# Antibody Fv mutations at the interface with a DUF2188 domain-containing protein

The target is a DUF2188 domain-containing protein from Micromonospora.

Target sequence: MVKGDIDTYHEDGQWKTRPEGNQQASSTHDAKDEAQARGREMAVDRGVEHVIKKQDGTIGEKNTYPRSRDPRDIKG

Starting Fv, with each chain numbered sequentially: VH: EVQLQQSGAELVRPGALVKLSCKASGFTFTNYSIHWVKQRPEQGLEWIGRIFPSDGKTIYDPKFQGKASITADTSSNTAYLQLSSLTSEDTAVYYCARENLYSGTLSLAYWGQGTSVTVSS VL: DIQMTQSPASLSVSVGETVTITCRASENIENYLAWYQQKQGKSPQLLVYAASNLADGVPSRFSGSGSGTQYSLKINSLQSEDFGNYYCQHTYEGPPYTFGGGTKLEIK

Predicted structure:
Amino acid sequence: MVKGDIDTYHEDGQWKTRPEGNQQASSTHDAKDEAQARGREMAVDRGVEHVIKKQDGTIGEKNTYPRSRDPRDIKG
Amino acid sequence: EVQLQQSGAELVRPGALVKLSCKASGFTFTNYSIHWVKQRPEQGLEWIGRIFPSDGKTIYDPKFQGKASITADTSSNTAYLQLSSLTSEDTAVYYCARENLYSGTLSLAYWGQGTSVTVSS
Amino acid sequence: DIQMTQSPASLSVSVGETVTITCRASENIENYLAWYQQKQGKSPQLLVYAASNLADGVPSRFSGSGSGTQYSLKINSLQSEDFGNYYCQHTYEGPPYTFGGGTKLEIK
């Protein structure tokens, strides 16, 4: 996978989004579905995969987006 | 309470440049994208583009590439829309809107009051 | 880019009637569809998100339905405050997040 994939994860009682490799969250939300939607937007914009983790930190979901909306091909 | 307060009406000449503002309050500015929407008199809504304030990344409808420039200032919680090379086709009300992420989908739940731009020779 | 075709462009109806407005997407948008109401001189307001969920404060006489490429907004027992313009918007898989052409709902 390309570094910079977007993680949606749970930390300190909140759901967060972050590009892989970053220390700080890009956004923080009370609800998982909000953080997941934000992370999807980020992943689509960057042409990377979106990894959605469970509260225990294990991967729950990993999404790849079609190239029809991104000028670059997206694999995943 | 989520609020988006837009700057006042603009009367400008063709070929000029205008910069509109959208000041946000009542939410963490970097958590949500800010969208800009155009509405010409007696016409429908046109999506211009959006910005992620956390990193300043923007995406535009191709129709607005080269016309619109969206920026954000996280120190003042303000998003901006700059319109260049104005023509009569740019006469419109311009809305800013904050995304809502309910049910894992994007929608525009919070709208500013709109800024009227009139391009007049 | 996904094109949104909204119909009808206008309707003239009486208070108490039931209205259906439709929106067709040029490809499957998987319920990533919102509906907005705009009264004259006002900003748009969100009515429906994710195709079928009512936004907070929206009366139950409004309902959204559909899937795939075909979506509808239904207004049962139309009230005088429901007149105005209605727009659909897709938010599927990334921008541009285009609107339908709108439906003007007029009294009569």
């Amino acid at each position: 996978m390309v570094k910079g994939d977007i993680d949606t994860y749970h930390e300190d009682g909140q759901w967060k989004t972050r590009p892989e490799g970053n220390q700080q969250a890009s956004s923080t939300h009370d609800a998982k579905d909000e953080a997941q939607a934000r992370g999807r937007e980020m992943a689509v914009d960057r042409g990377v995969e979106h990894v959605i983790k469970k509260q225990d930190g294990t991967i729950g979901e990993k999404n790849t987006y079609p190239r029809s909306r991104d000028p670059r091909d997206i694999k995943g | 309470e989520v609020q988006l307060q837009q700057s006042g009406a603009e009367l400008v000449r063709p070929g000029a440049l205008v910069k509109l503002s959208c000041k946000a309050s009542g939410f963490t500015f970097t958590n949500y994208s800010i969208h800009w929407v155009k509405q010409r008199p007696e016409q429908g809504l046109e999506w211009i583009g959006r910005i992620f304030p956390s990193d300043g990344k923007t995406i535009y409808d191709p129709k607005f590439q080269g016309k619109a420039s969206i920026t954000a200032d996280t120190s003042s919680n303000t998003a901006y829309l700059q319109l260049s090379s104005l023509t009569s086709e740019d006469t419109a009300v311009y809305y800013c809107a904050r995304e809502n992420l309910y049910s894992g989908t994007l929608s525009l739940a919070y709208w500013g009051q709109g800024t009227s731009v009139t391009v007049s020779s | 880019d996904i094109q949104m075709t909204q119909s009808p462009a206008s309707l003239s109806v009486s208070v108490g009637e039931t209205v259906t407005i439709t929106c067709r997407a040029s490809e499957n948008i998987e319920n990533y569809l919102a509906w907005y109401q705009q009264k004259q001189g006002k900003s748009p307001q969100l009515l429906v998100y994710a195709a079928s969920n009512l936004a907070d404060g929206v009366p139950s006489r409004f309902s959204g339905s559909g899937s795939g490429t075909q979506y509808s907004l239904k207004i049962n027992s139309l009230q005088s405050e429901d007149f105005g313009n209605y727009y659909c918007q897709h938010t599927y898989e990334g921008p541009p997040y285009t609107f339908g052409g709108g439906t003007k709902l007029e009294i009569k």

All structures and binding effects described here are computed, and none has been measured.

## Heavy-chain CDR-H3 and CDR-H2

Trial 1 makes heavy-chain Y102K in CDR-H3, and the variant is predicted to bind more tightly than the starting design. The tyrosine only grazes target E34, while the lysine lies in light contact with both D33 and E34. No salt bridge appears, but a positive charge near these acidic helix residues is a plausible source of the gain. It comes despite heavy-chain K57 losing its packing against target R46. This variant becomes the template, the design on which further mutations are made and against which they are compared.

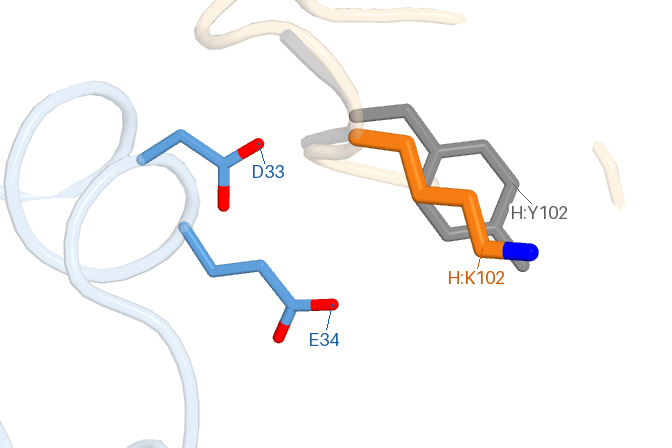
Heavy-chain Y102K near target D33 and E34, with the old side chain in gray, the new one in orange and target residues in blue. Dashes in these pictures mark polar contacts in a single prediction; the text goes by what most predictions agree on, which may be fewer bonds.

In trial 2, heavy-chain S103Y is predicted to bind more weakly than the template. Serine and tyrosine both hydrogen-bond to target D33 through their own backbone, so the ring adds bulk without adding a contact. Heavy-chain E99 even gains a salt bridge with target R38. The contacts do not explain the loss, and the serine stays.

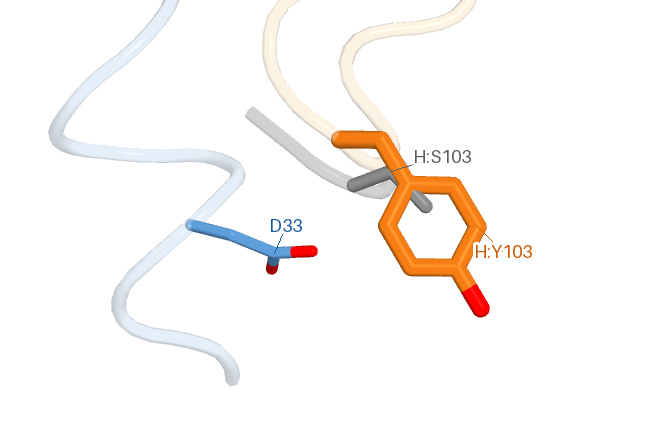
Heavy-chain S103Y beside target D33.

Trial 3 introduces heavy-chain F52L in CDR-H2, with about the same predicted binding as the template. The phenylalanine lies across target R38, E41, M42 and D45 on the helix. Leucine keeps R38 and M42 but gives up the acidic residues, while heavy-chain S54 comes to rest against target S26. Hydrophobic contact with M42 and the aliphatic stem of R38 may be what matters most here, and either side chain supplies it. The template keeps F52.

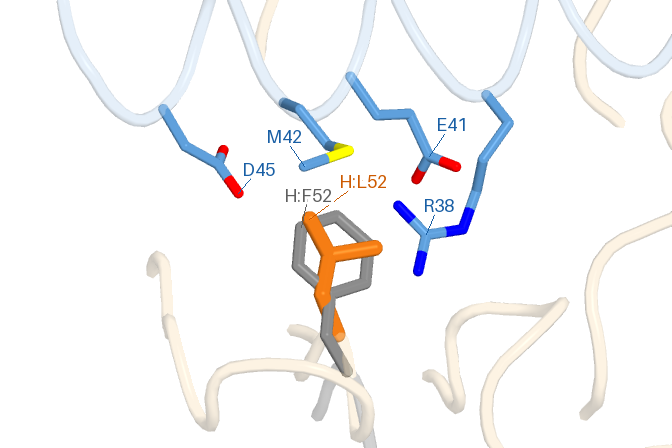
Heavy-chain F52L with target R38, E41, M42 and D45.

Heavy-chain L101F, in trial 4, is predicted to bind more weakly. In the template, this CDR-H3 leucine nestles against target E34, A37 and R38, where the small alanine leaves room on the helix surface. The phenylalanine variant cannot be placed reliably, so its contacts are unknown. A broad, rigid ring may fit this hollow less well than a branched aliphatic side chain. L101 is retained.

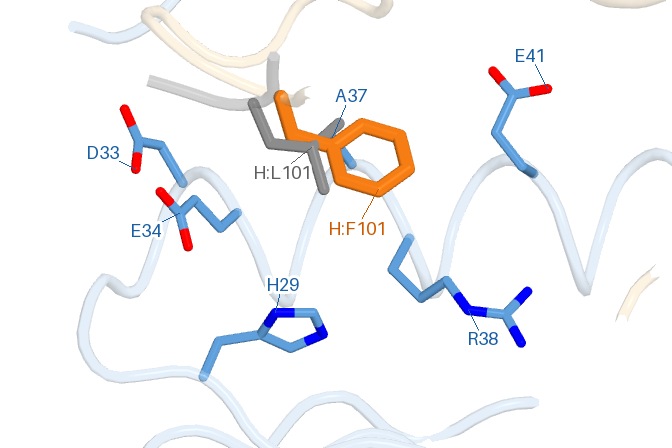
Heavy-chain L101F with target H29, D33, E34, A37, R38 and E41.

## Light-chain CDR-L3

Trial 5 makes light-chain E93Y, which is predicted to bind more tightly. The glutamate touches only target P66. The tyrosine keeps that contact and extends to R40, V44 and Y65, spanning the helix and a neighboring loop. Valine, proline, tyrosine and the stem of an arginine offer largely nonpolar surface, which probably suits an aromatic ring better than a carboxylate.

The heavy chain adjusts as well. Target R38 exchanges its hydrogen bond with heavy-chain S54 for one with S33, and lies close to the like charge of heavy-chain R50. Heavy-chain F52 trades target E41 for S26, and heavy-chain E99 is no longer close to the negative charge of E41. These changes may contribute to the gain. The template now carries heavy-chain Y102K and light-chain E93Y.

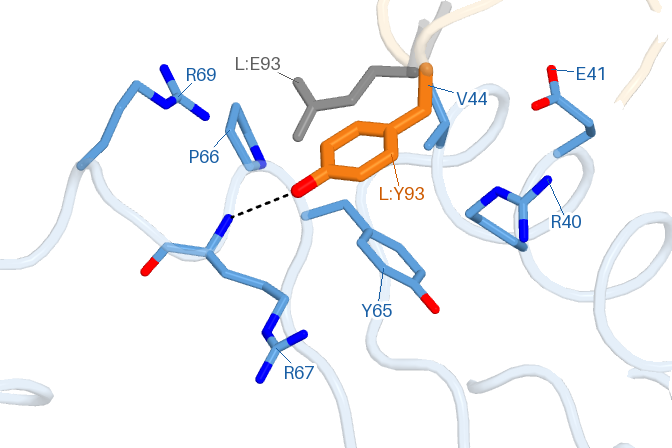
Light-chain E93Y with target R40, E41, V44, Y65, P66, R67 and R69.

## The heavy-chain loops along the target helix and strand

With heavy-chain G104V, trial 6 gives a variant predicted to bind much more weakly. The CDR-H3 glycine hydrogen-bonds to target R40 through its backbone, and the valine variant yields no dependable model of the complex. Glycine permits close approach and backbone angles that other residues resist, so a side chain here may crowd the helix or distort the loop. The template is unchanged.

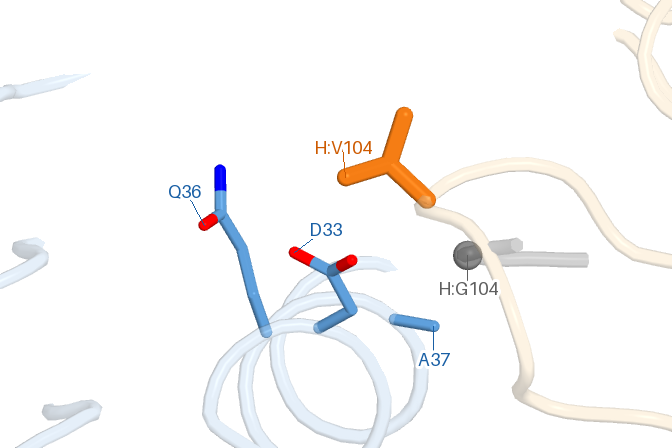
Heavy-chain G104V with target D33, Q36 and A37.

Trial 7 tests heavy-chain Y32N in CDR-H1, and predicted binding is much weaker. The tyrosine rests against target H29 and hydrogen-bonds to E34, whereas the shorter asparagine only brushes R38. The hydrogen bond from heavy-chain S33 to target R38 and the salt bridge from heavy-chain R50 to target E41 also disappear, although R50 is relieved of its closeness to R38. The position seems to need the ring and reach of tyrosine, which is kept.

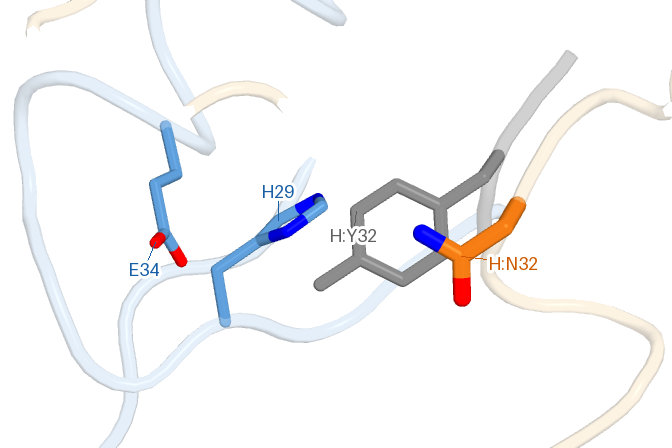
Heavy-chain Y32N with target H29 and E34.

In trial 8, heavy-chain K102F is predicted to bind much more weakly than the template. The lysine makes glancing contact with target D33 and E34, and phenylalanine retains only a faint touch on E34. Elsewhere the interface partly reverts to its earlier arrangement: target R38 bonds to heavy-chain S54 in place of S33, and heavy-chain E99 again lies near the like charge of target E41. Heavy-chain Y32 also leaves target H29. Lysine outperforms both aromatic residues seen here, which supports a role for its charge, and it stays.

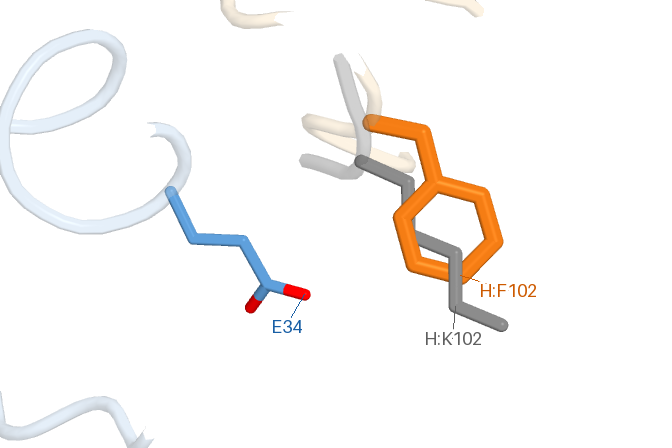
Heavy-chain K102F beside target E34.

Heavy-chain S54H, the CDR-H2 mutation of trial 9, is predicted to bind much more weakly. Both side chains sit against target S26 and hydrogen-bond to its backbone. The differences appear in CDR-H1, where heavy-chain N31 loses its packing against target T28 and heavy-chain Y32 loses its hydrogen bond to target E34. The larger histidine may keep its own contacts at the cost of displacing the adjacent loop. S54 remains.

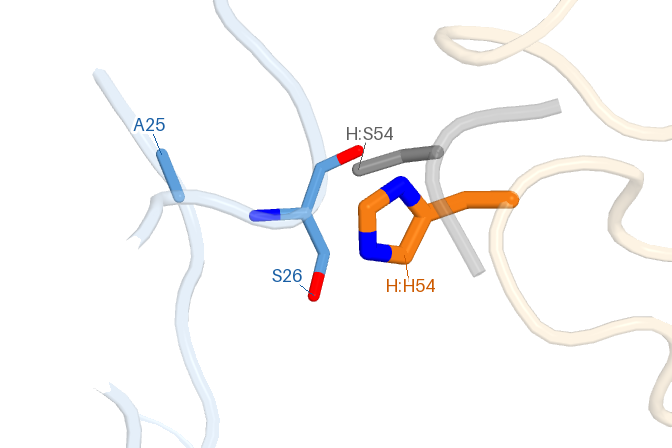
Heavy-chain S54H with target A25 and S26.

Trial 10 makes heavy-chain L101H and gives much weaker predicted binding. The leucine's fit against target E34, A37 and R38 has no counterpart to inspect, because the placement of the variant is uncertain. Histidine, like phenylalanine, brings a flat ring, and its polarity may be a further drawback over A37. Both results suggest a preference for an aliphatic side chain, and leucine is kept.

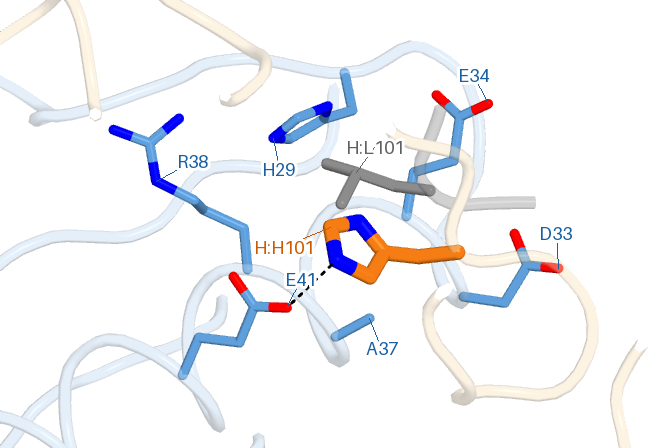
Heavy-chain L101H with target H29, D33, E34, A37, R38 and E41.

For heavy-chain G104E in trial 11, the prediction is much weaker binding. Glutamate could in principle pair with target R40, the partner of the glycine backbone, but no trustworthy binding geometry emerges. Since a charged and a hydrophobic replacement both fare badly, limited space or a backbone requirement is the likelier cause. The template keeps its glycine.

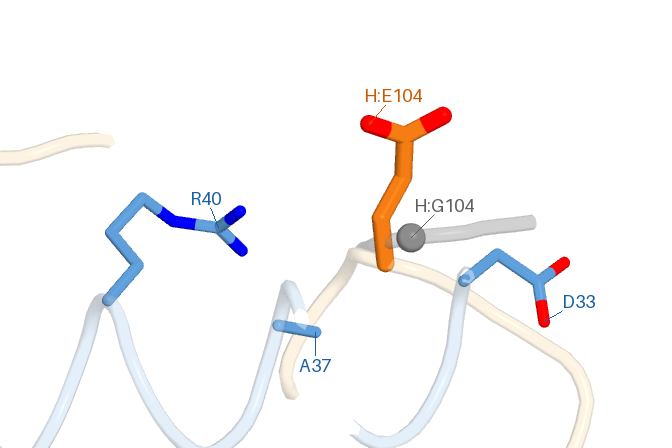
Heavy-chain G104E, with the variant laid onto the template's pose, near target D33, A37 and R40.

Trial 12 introduces heavy-chain K57D in CDR-H2, which is predicted to bind much more weakly. In the current template the lysine lies against target R46, while the aspartate variant has no well-defined position on the target. The short carboxylate may lose that packing and be repelled by target D45 and by heavy-chain D55, which already pairs with R46. The mutation is not adopted.

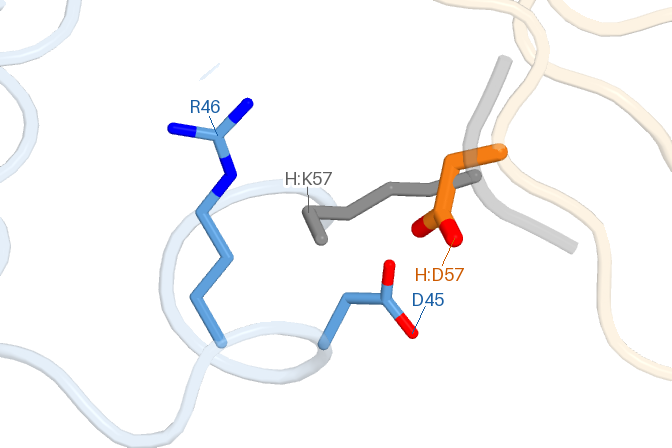
Heavy-chain K57D with target D45 and R46.

In trial 13, heavy-chain N31F is predicted to bind much more weakly. This CDR-H1 asparagine sits against target S27 and T28 and hydrogen-bonds to the T28 backbone. The variant binds in a different pose in the model, with phenylalanine against D33, E34 and A37 on the helix. Its side chain cannot form that hydrogen bond, which may help set the Fv's position on the strand. N31 stays.

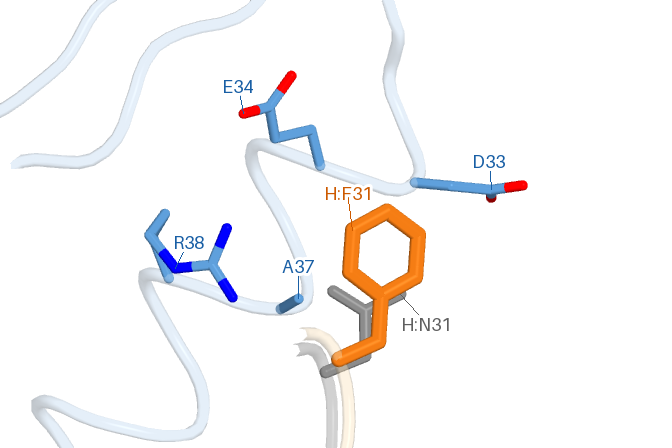
Heavy-chain N31F, with the old binder laid onto the new pose, near target D33, E34, A37 and R38.

Heavy-chain K57I, in trial 14, is predicted to bind more tightly. Isoleucine lies against target R46 as the lysine does, so the contacts alone do not explain the gain. It probably preserves nonpolar packing while removing a positive charge from beside the arginine. Taken with K57D, this suggests that an uncharged, hydrophobic side chain suits the site better than either charge. K57I joins the template.

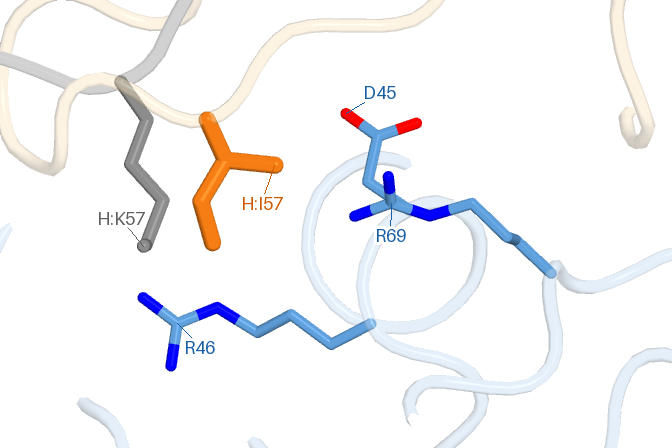
Heavy-chain K57I with target D45, R46 and R69.

## Light-chain CDR-L3 and heavy-chain CDR-H1

Trial 15 makes light-chain Y97R in CDR-L3, and the variant is predicted to bind more weakly. The tyrosine's hydrogen bond to target E41 becomes a salt bridge, and heavy-chain I57 gains contact with target D45. However, heavy-chain Y32 loses both target H29 and E34, and heavy-chain F52 leaves target S26. E41 is already paired with heavy-chain R50, so another arginine may add too little to offset those losses. Y97 is retained.

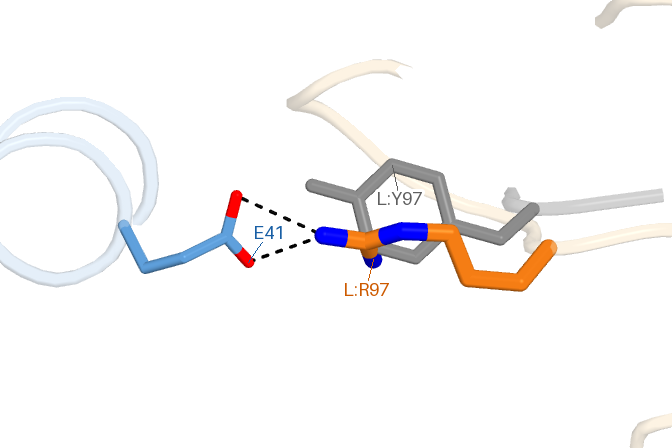
Light-chain Y97R beside target E41.

In trial 16, heavy-chain N31L gives much weaker predicted binding. The asparagine is anchored on target S27 and T28, whereas the leucine variant cannot be modelled on the target with confidence. Leucine is close to asparagine in size, so bulk alone is an unlikely explanation. Like phenylalanine, it lacks a polar group for the T28 backbone, and the template keeps N31.

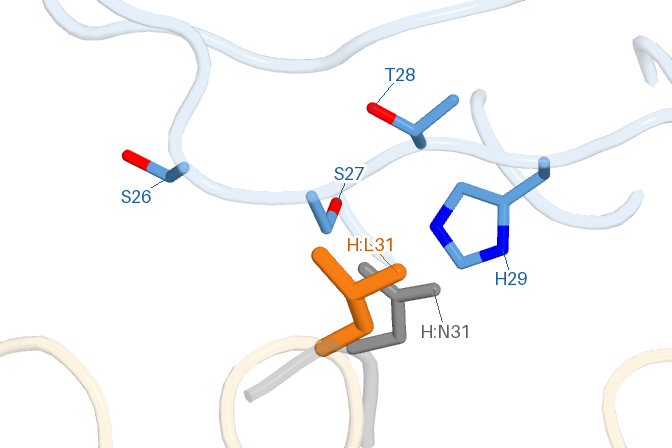
Heavy-chain N31L, with the variant laid onto the template's pose, near target S26, S27, T28 and H29.

Light-chain Y92G, in trial 17, is predicted to bind much more weakly. Neither residue holds a persistent contact with the target, yet the pose shifts. Target R38 loses its hydrogen bond to heavy-chain S33 and bonds instead to heavy-chain S54 and the N31 backbone, while heavy-chain F52 replaces R50 in packing against target E41. The effect is presumably indirect: the tyrosine may support the shape of CDR-L3, which glycine would loosen. Y92 stays.

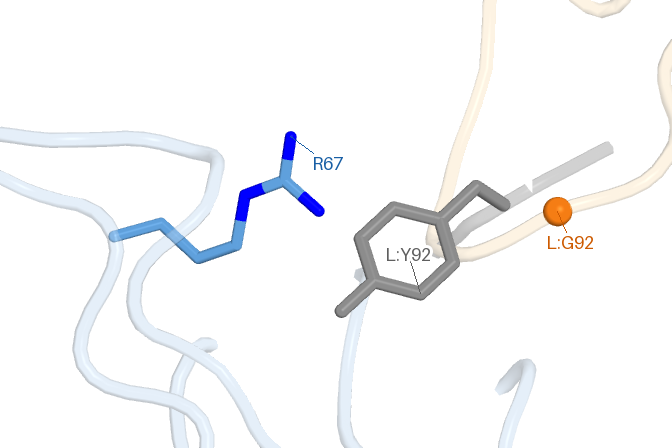
Light-chain Y92G near target R67.

## The complete interface

The best design carries heavy-chain K57I/Y102K and light-chain E93Y. It is predicted to bind much more tightly than the starting Fv, and its interface is modelled with confidence.

Final sequence: VH: EVQLQQSGAELVRPGALVKLSCKASGFTFTNYSIHWVKQRPEQGLEWIGRIFPSDGITIYDPKFQGKASITADTSSNTAYLQLSSLTSEDTAVYYCARENLKSGTLSLAYWGQGTSVTVSS VL: DIQMTQSPASLSVSVGETVTITCRASENIENYLAWYQQKQGKSPQLLVYAASNLADGVPSRFSGSGSGTQYSLKINSLQSEDFGNYYCQHTYYGPPYTFGGGTKLEIK

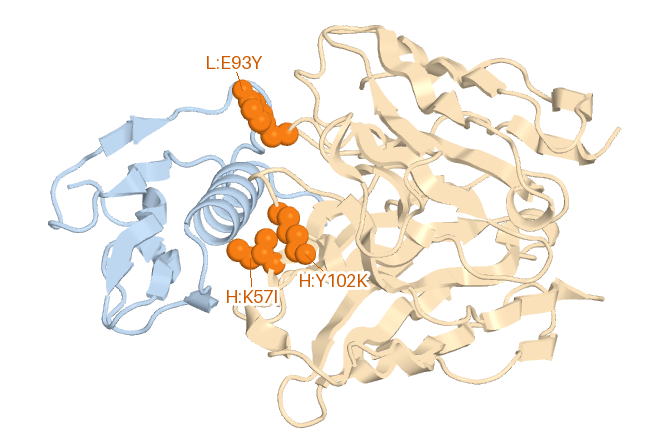
The final complex, with the target in pale blue, the binder in pale orange and the side chains that differ from the start as orange spheres.

Along the target helix from D33 to R46, the predictions favor an aliphatic residue at heavy-chain 101 over A37, glycine at 104, serine over tyrosine at 103 and a positive charge at 102 near D33 and E34. Heavy-chain 52 accepts phenylalanine or leucine against R38 and M42, and 57 does best with a hydrophobic residue beside R46. Heavy-chain R50, D55 and E99 form salt bridges with target E41 and D45, R46, and R38 respectively, although no trial tests them.

At the target strand from S26 to H29, the favored residues are a hydrogen-bonding asparagine at heavy-chain 31, a tyrosine at 32 that also reaches E34, and a small serine at 54. In the light chain, the predictions favor an aromatic residue at 93 against target R40, V44, Y65 and P66, with tyrosine kept at 92 and 97.

They disfavor rings at heavy-chain 101 to 103, side chains at 104, nonpolar residues at 31, a shorter residue at 32, added bulk at 54 and aspartate at 57. In the light chain they disfavor glycine at 92 and arginine at 97, where a new salt bridge comes with the loss of established contacts elsewhere.